The binder covers a mostly helical surface on a BC1872 family protein from Brevibacillus. Aromatic and aliphatic side chains lie here alongside several glutamates, and the patch extends to the target's C-terminus. The binder is a 94-residue minibinder that meets this surface with two helices.

Target sequence: MTMTEQQIVVTLATKVMGWSKEQIDFLYPAWNPLQNIADAWMIVEKFKTLRETNYLAYLVFYEHIPSSIYAITPRTICDAALEALELVA

Starting binder sequence: MKYEVELDGVIVKIEAEDPKDPKSLKVIIAKTKGKPSKEARLLLDQAEKMVRELKENPKEAKKIISKFIRLANILAKRFGGKPVEEDVPEELLN

Every complex described here is a computed model, so the structures and their binding outcomes are predictions, not measurements.

At the start, the binder's first helix places L42 on target Y55 and Q46 on target L56, while its K49 hydrogen-bonds to the backbone of target V88. From the binder's second helix, K67, R70 and L71 rest on target L87, L75 on target L56, F79 on target L59, and I74 and K77 on target E63. Binder R70 and K77 also form salt bridges with target E83 and E63, respectively.

Each round mutates the binder and compares the variant with the parent, the best design so far.

## Round 1: E60K/F79Q

E60K/F79Q is predicted to leave binding about the same. Binder position 60 lies in a loop and makes no lasting target contact with either charge. In the second helix, F79 lies against target L59, and glutamine gives up that contact.

Elsewhere, binder K38 comes to rest on target Y55, and binder E39 and R78 hydrogen-bond to the same tyrosine, while binder K49 loses its bond to the target backbone. These gains and losses may cancel. The starting design remains the parent.

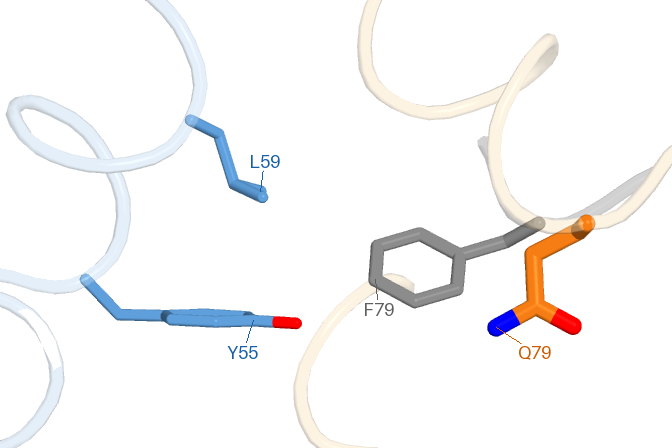
F79Q with target Y55 and L59, showing the old side chain in gray, the new one in orange and the target's residues in blue. These views use one predicted model apiece and draw its polar contacts as dashes; only those that persist from model to model count as bonds in the text.

## Round 2: L71E/L75A

L71E/L75A is predicted to diminish binding sharply. In the parent, these second-helix leucines meet target L87 and L56, respectively; the variant has no reliably modeled position on the target. Glutamate brings a charge to a nonpolar contact and alanine shortens the reach toward another, so either could be responsible. Both leucines stay.

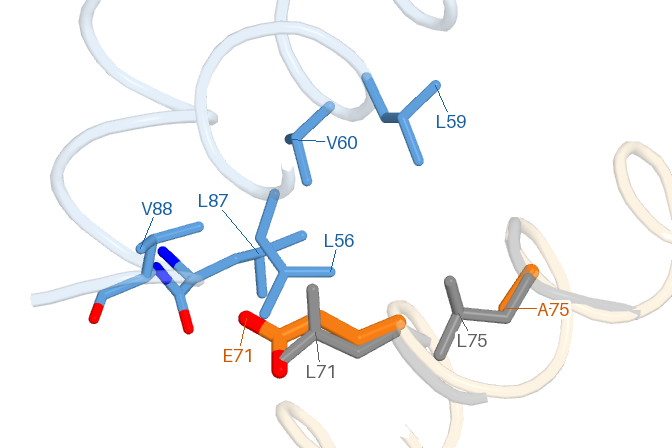
L71E/L75A laid onto the parent's pose, with target L56, L59, V60, L87 and V88.

## Round 3: Q46R

Q46R is predicted to boost binding. The first-helix glutamine rests only on target L56. Arginine keeps that contact, adds packing against target V88, and hydrogen-bonds to the backbone of target L87 and V88. Binder K49 gives up its own bond to that valine.

These target residues end a helix, where backbone carbonyls lack their usual partners. Arginine seems well suited to the spot, with a long stem to lie on nonpolar groups and a guanidinium tip to donate hydrogen bonds. As the only mutation, it earns the credit, and this variant becomes the parent.

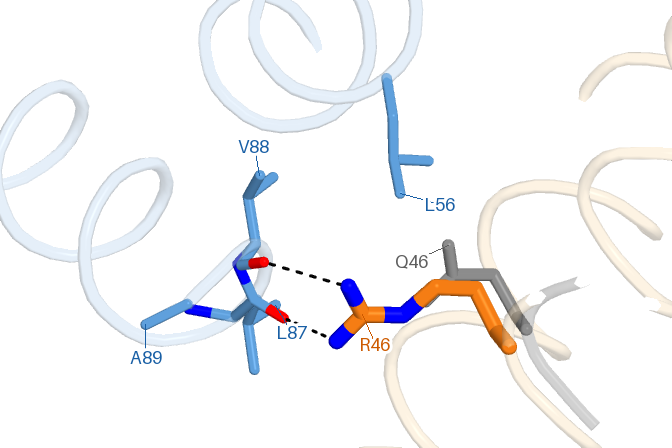
Q46R with target L56, L87, V88 and A89.

## Round 4: L42F/L71N

A large drop in binding is predicted for L42F/L71N. Binder L42 now only grazes target Y55, whereas binder L71 nestles against both L56 and L87 of the target. With the mutations, the model finds no convincing placement.

As in round 2, a polar residue replaces L71, which suggests that this position needs a nonpolar side chain. The bulkier phenylalanine at 42 could also contribute. The parent is kept.

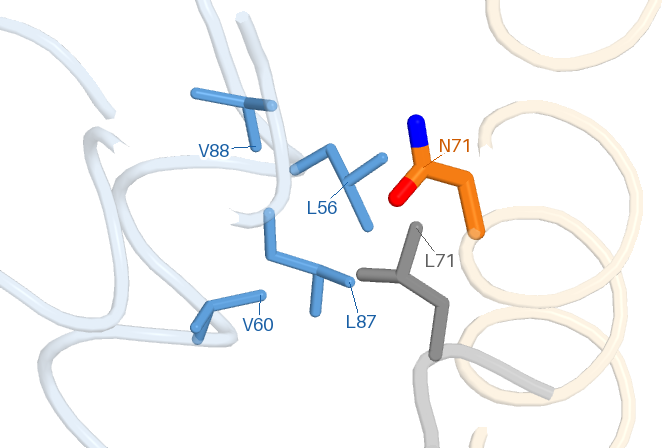
L71N with target L56, V60, L87 and V88.

## Round 5: D87N

With D87N, predicted binding is essentially unchanged. This binder loop position makes no persistent contact with the target as aspartate or asparagine, so removing its charge has little to act on. The mutation is not carried forward.

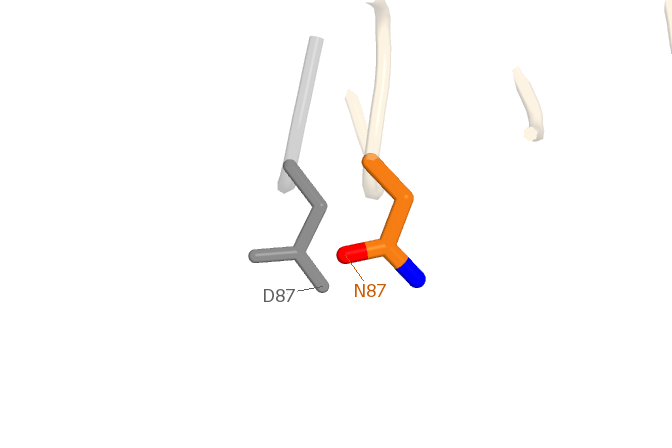
D87N, with no target residue near enough to draw.

## Round 6: I11T/K26N

I11T/K26N makes no appreciable difference to predicted binding. The positions lie in the binder's second and third strands, and neither engages the target before or after mutation. The parent stands.

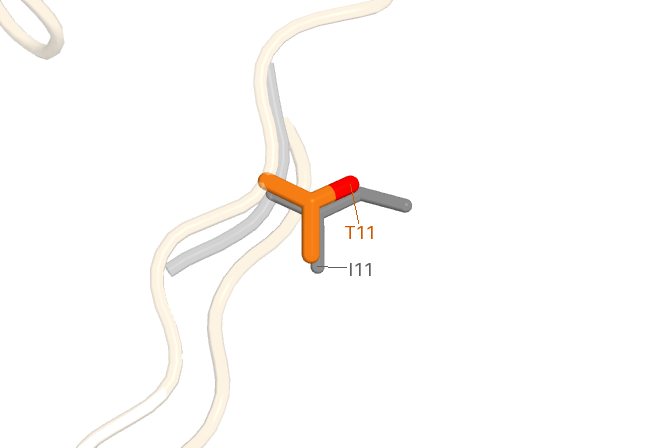
I11T, with no target residue within drawing range.

## Round 7: R46G/K77H

R46G/K77H is predicted to diminish binding greatly, and no dependable complex emerges. Glycine removes the side chain that reaches the target's C-terminal backbone, and it also favors helices poorly. In the second helix, histidine is shorter than lysine and mostly neutral, making it a weak substitute in the salt bridge to target E63. Either loss could matter, and neither mutation is kept.

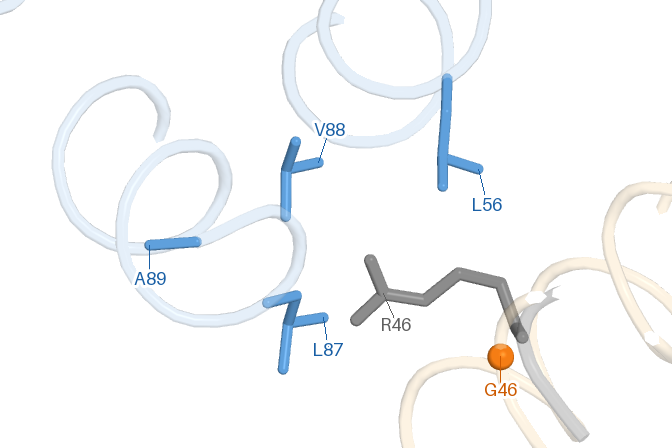
R46G with target L56, L87, V88 and A89.

## Round 8: K63N

Predicted binding holds about level with K63N. Binder K63, in the second helix, only brushes target E86, and asparagine makes no regular contact. Although the original charges are complementary, so glancing an encounter apparently contributes little. The parent is unchanged.

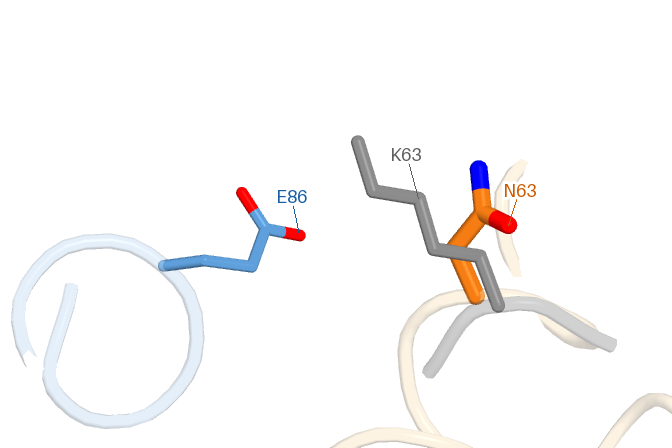
K63N with target E86.

## Round 9: I28E/F79Q

I28E/F79Q is predicted to boost binding. Binder position 28, in the third strand, has no sustained target contact in either form. Binder F79 rests on target Y55 and L59, and glutamine relinquishes both. Meanwhile, binder E39 gains a hydrogen bond to target Y55 and binder L75 settles onto target L56, although binder R78 comes close to the like-charged target R51.

Removing the ring may let neighboring side chains fit better. However, F79Q brought no predicted gain in round 1, with a different partner mutation and parent, so it cannot take the credit alone. Both mutations enter the new parent.

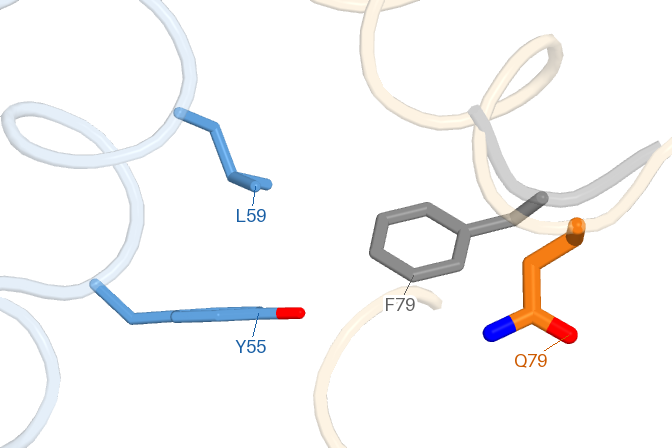
F79Q with target Y55 and L59.

## Round 10: L7F/R46S

For L7F/R46S, the prediction is steeply diminished binding. Binder position 7, in the first strand, stays out of the interface. Serine at 46 just grazes target L56, losing the arginine's packing on target V88 and its backbone hydrogen bonds. Binder K49 picks up a bond to the backbone of target V88, but binder L75 slips off target L56.

The short serine is the likelier cause, though phenylalanine could disturb the binder's own fold. The parent is retained.

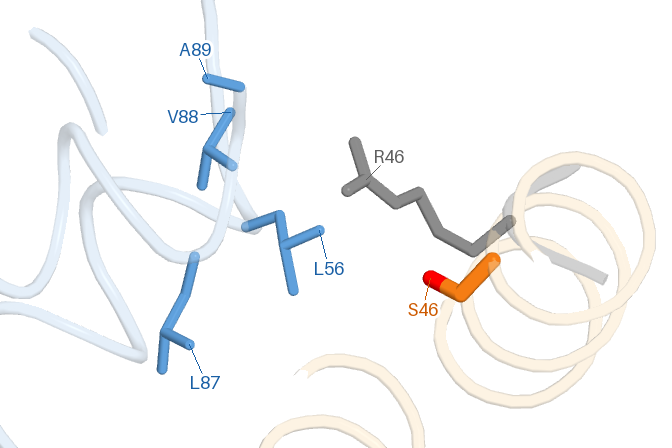
R46S with target L56, L87, V88 and A89.

## Round 11: R46E/R70L

R46E/R70L is predicted to diminish binding severely, and the binder shifts on the target. Glutamate at 46 cannot donate the arginine's hydrogen bonds and ends up against target Y55. Leucine at 70 cannot keep the salt bridge to target E83, and it moves from target L87 to L56 and V60.

New contacts appear, including a salt bridge from binder E39 to target R51. But binder L71 leaves target L87, binder K38 leaves target Y55, and binder K49 loses a bond to the backbone of target A89. The two arginines may together help fix the binder's position, and both stay.

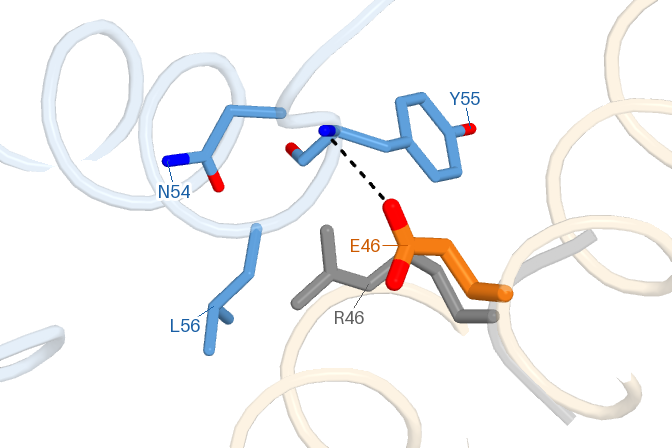
R46E with target N54, Y55 and L56, the old binder laid onto the new pose.

## Round 12: K38W/L75S

K38W/L75S is expected to diminish binding by a wide margin. In the parent, K38 of the first helix lies on target Y55 and L75 of the second on target L56. The variant has no trustworthy placement. Tryptophan may crowd the tyrosine, while the small, polar serine is a poor match for the target's leucine. Their effects cannot be separated, and the pair is discarded.

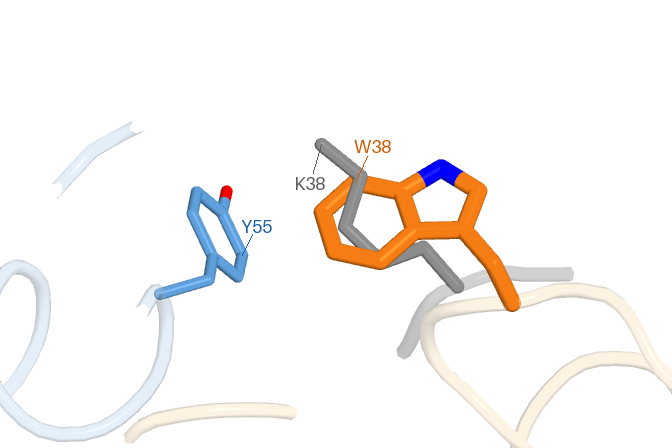
K38W with target Y55.

## Round 13: R46K/K67Y

R46K/K67Y is predicted to diminish binding heavily, leaving the binder's placement uncertain. Lysine at 46 keeps the positive charge but lacks arginine's broad hydrogen-bonding tip. In the parent's second helix, K67 lies along target L87 and hydrogen-bonds to the backbone of target E86, a combination that a stiff tyrosine ring may not manage. Because both change, this does not show that lysine alone would fail at 46. The parent carries on.

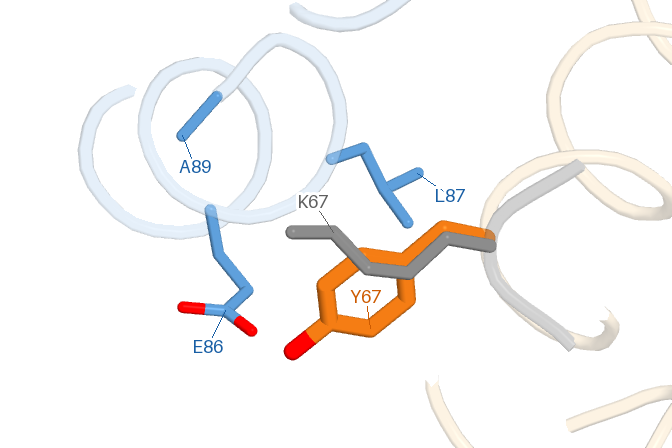
K67Y laid onto the parent's pose, with target E86, L87 and A89.

## Round 14: R46Q/K67Y

Predicted binding also falls far below the parent's with R46Q/K67Y, and the model settles on no credible arrangement. The mutations replace two binder side chains that bond to the target's C-terminal backbone. Round 3 already favors arginine over glutamine, but the starting design does dock with Q46. That casts suspicion on K67Y too, though the designs differ elsewhere. Neither mutation is adopted.

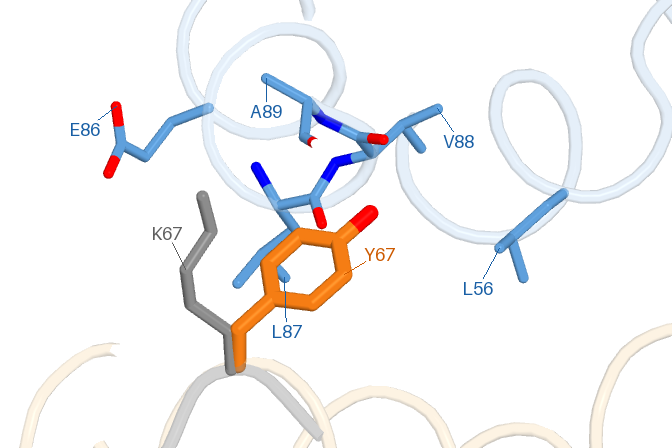
K67Y laid onto the parent's pose, with target L56, E86, L87, V88 and A89.

## Round 15: R70A/K77A

R70A/K77A is predicted to diminish binding drastically. In the parent, binder R70 pairs with target E83 and leans on target L87, while binder K77 pairs with target E63. Alanines can form neither salt bridge, and no well-defined complex results. Matching the target's acidic residues appears important, although the share of each bridge is unknown. The parent keeps both.

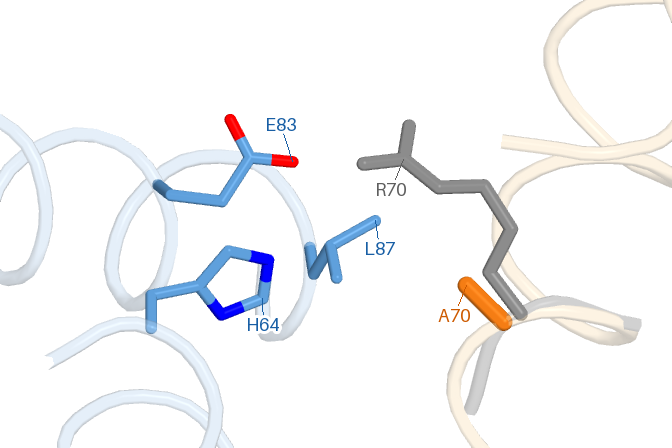
R70A laid onto the parent's pose, with target H64, E83 and L87.

## Round 16: R46N

R46N is predicted to diminish binding. Asparagine only skims target L56, and the arginine's packing on target V88 and bonds to the backbone of target L87 and V88 disappear. An amide can donate hydrogen bonds, but this one is probably too short to deliver them. This single mutation confirms arginine's value in the model, and R46 stays.

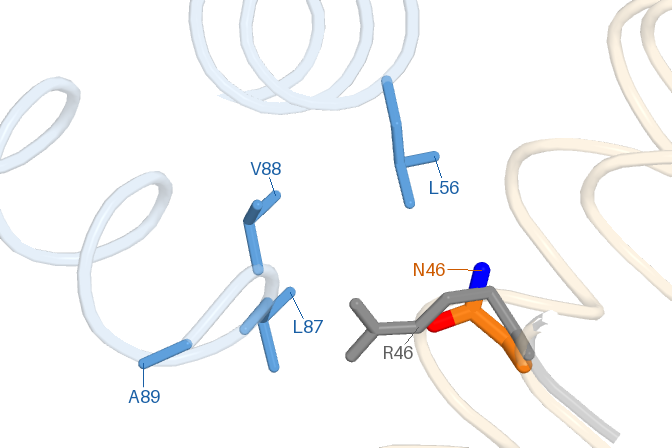
R46N with target L56, L87, V88 and A89.

## Round 17: L44A/R78A

L44A/R78A is predicted to boost binding. Binder position 44, in the first helix, has no consistent target contact either way. In the second helix, R78 hydrogen-bonds to target Y55 and rests on target L59, but also sits near the positive target R51. Alanine keeps the leucine contact while shedding both the hydrogen bond and the like-charge encounter.

Relief of repulsion plausibly outweighs the lost bond, although L44A may help indirectly. The variant becomes the parent.

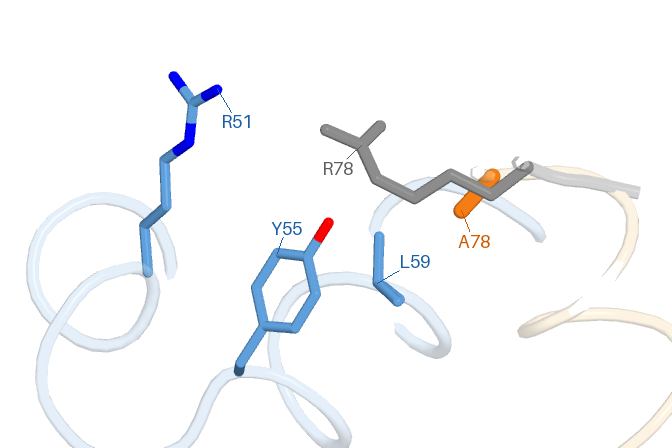
R78A with target R51, Y55 and L59.

## Round 18: K49F/A78F

A much diminished predicted binding follows from K49F/A78F. Binder K49, in the first helix, hydrogen-bonds to the backbone of target A89; phenylalanine cannot, and makes only faint contact there. At binder position 78, phenylalanine rests on target L59 just as alanine does, and binder K77 adds packing against target E63.

Losing a positive hydrogen-bond donor at the target's C-terminus is a reasonable explanation, though the ring at 78 may also fit poorly. The parent is unchanged.

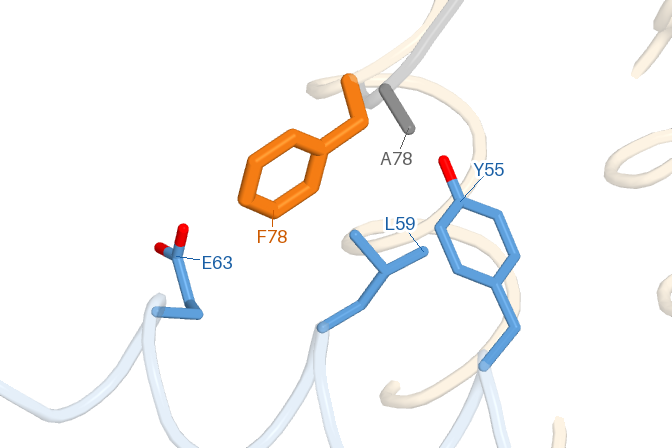
A78F with target Y55, L59 and E63.

## Round 19: R46V/K67F

R46V/K67F is predicted to diminish binding profoundly, with no reliable docking. In the parent, R46 bonds to the backbone of target L87 and V88, and K67 to that of target E86 and A89. Valine and phenylalanine offer nonpolar surface, but neither side chain can donate a hydrogen bond. The target's C-terminus probably loses key partners, and the pair is dropped.

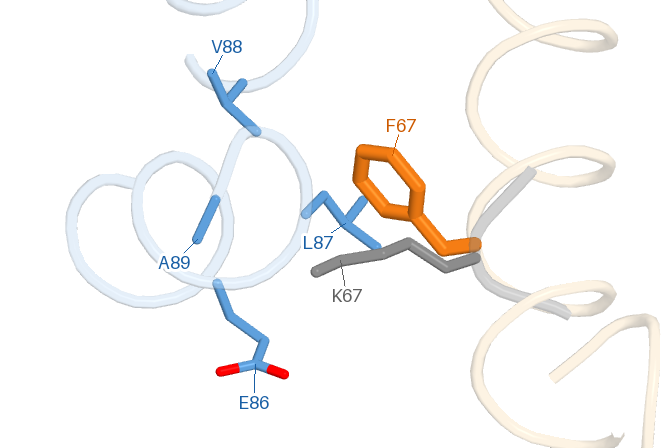
K67F laid onto the parent's pose, with target E86, L87, V88 and A89.

## The resulting design

The best design is the parent from round 17, carrying I28E/L44A/Q46R/R78A/F79Q. It is predicted to bind far better than the starting design, and its interface is modeled with confidence.

Final binder sequence: MKYEVELDGVIVKIEAEDPKDPKSLKVEIAKTKGKPSKEARLLADRAEKMVRELKENPKEAKKIISKFIRLANILAKAQGGKPVEEDVPEELLN

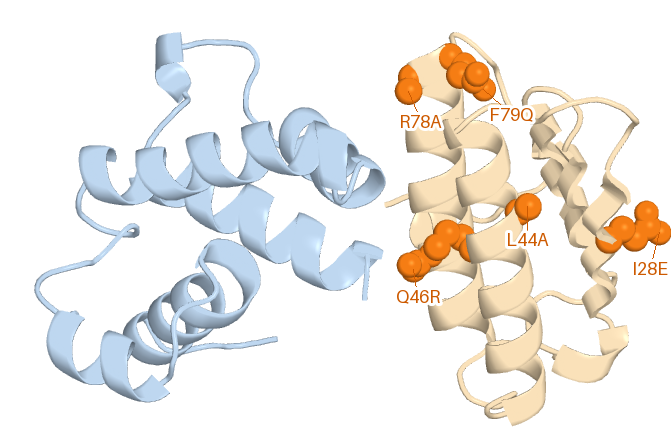
The whole final complex, with the target in pale blue, the binder in pale orange and side chains that differ from the start as orange spheres.

## What this target wants

The predictions favor long, positive hydrogen-bond donors around the target's C-terminal backbone, from E86 to A89. The clearest case is arginine at binder position 46, which also lies against target L56 and V88 and outperforms glutamine and asparagine in single mutations. Binder K49 and K67 complete this group, though their support comes from paired mutations.

They also favor a nonpolar center, with binder L71 and L75 on target L56, L71 also on target L87, and binder I74 against target L59, V60 and E63. Beside it, binder R70 and K77 answer target E83 and E63 with opposite charges. At the other edge, binder K38, E39 and L42 gather around target Y55, and a small alanine at binder position 78 suffices to touch target L59.

The predictions argue against shortening R46, putting polar or small residues in place of the central leucines, stripping the salt bridges, or swapping the backbone-binding lysines for aromatic rings. A positive charge near target R51 is probably best avoided as well.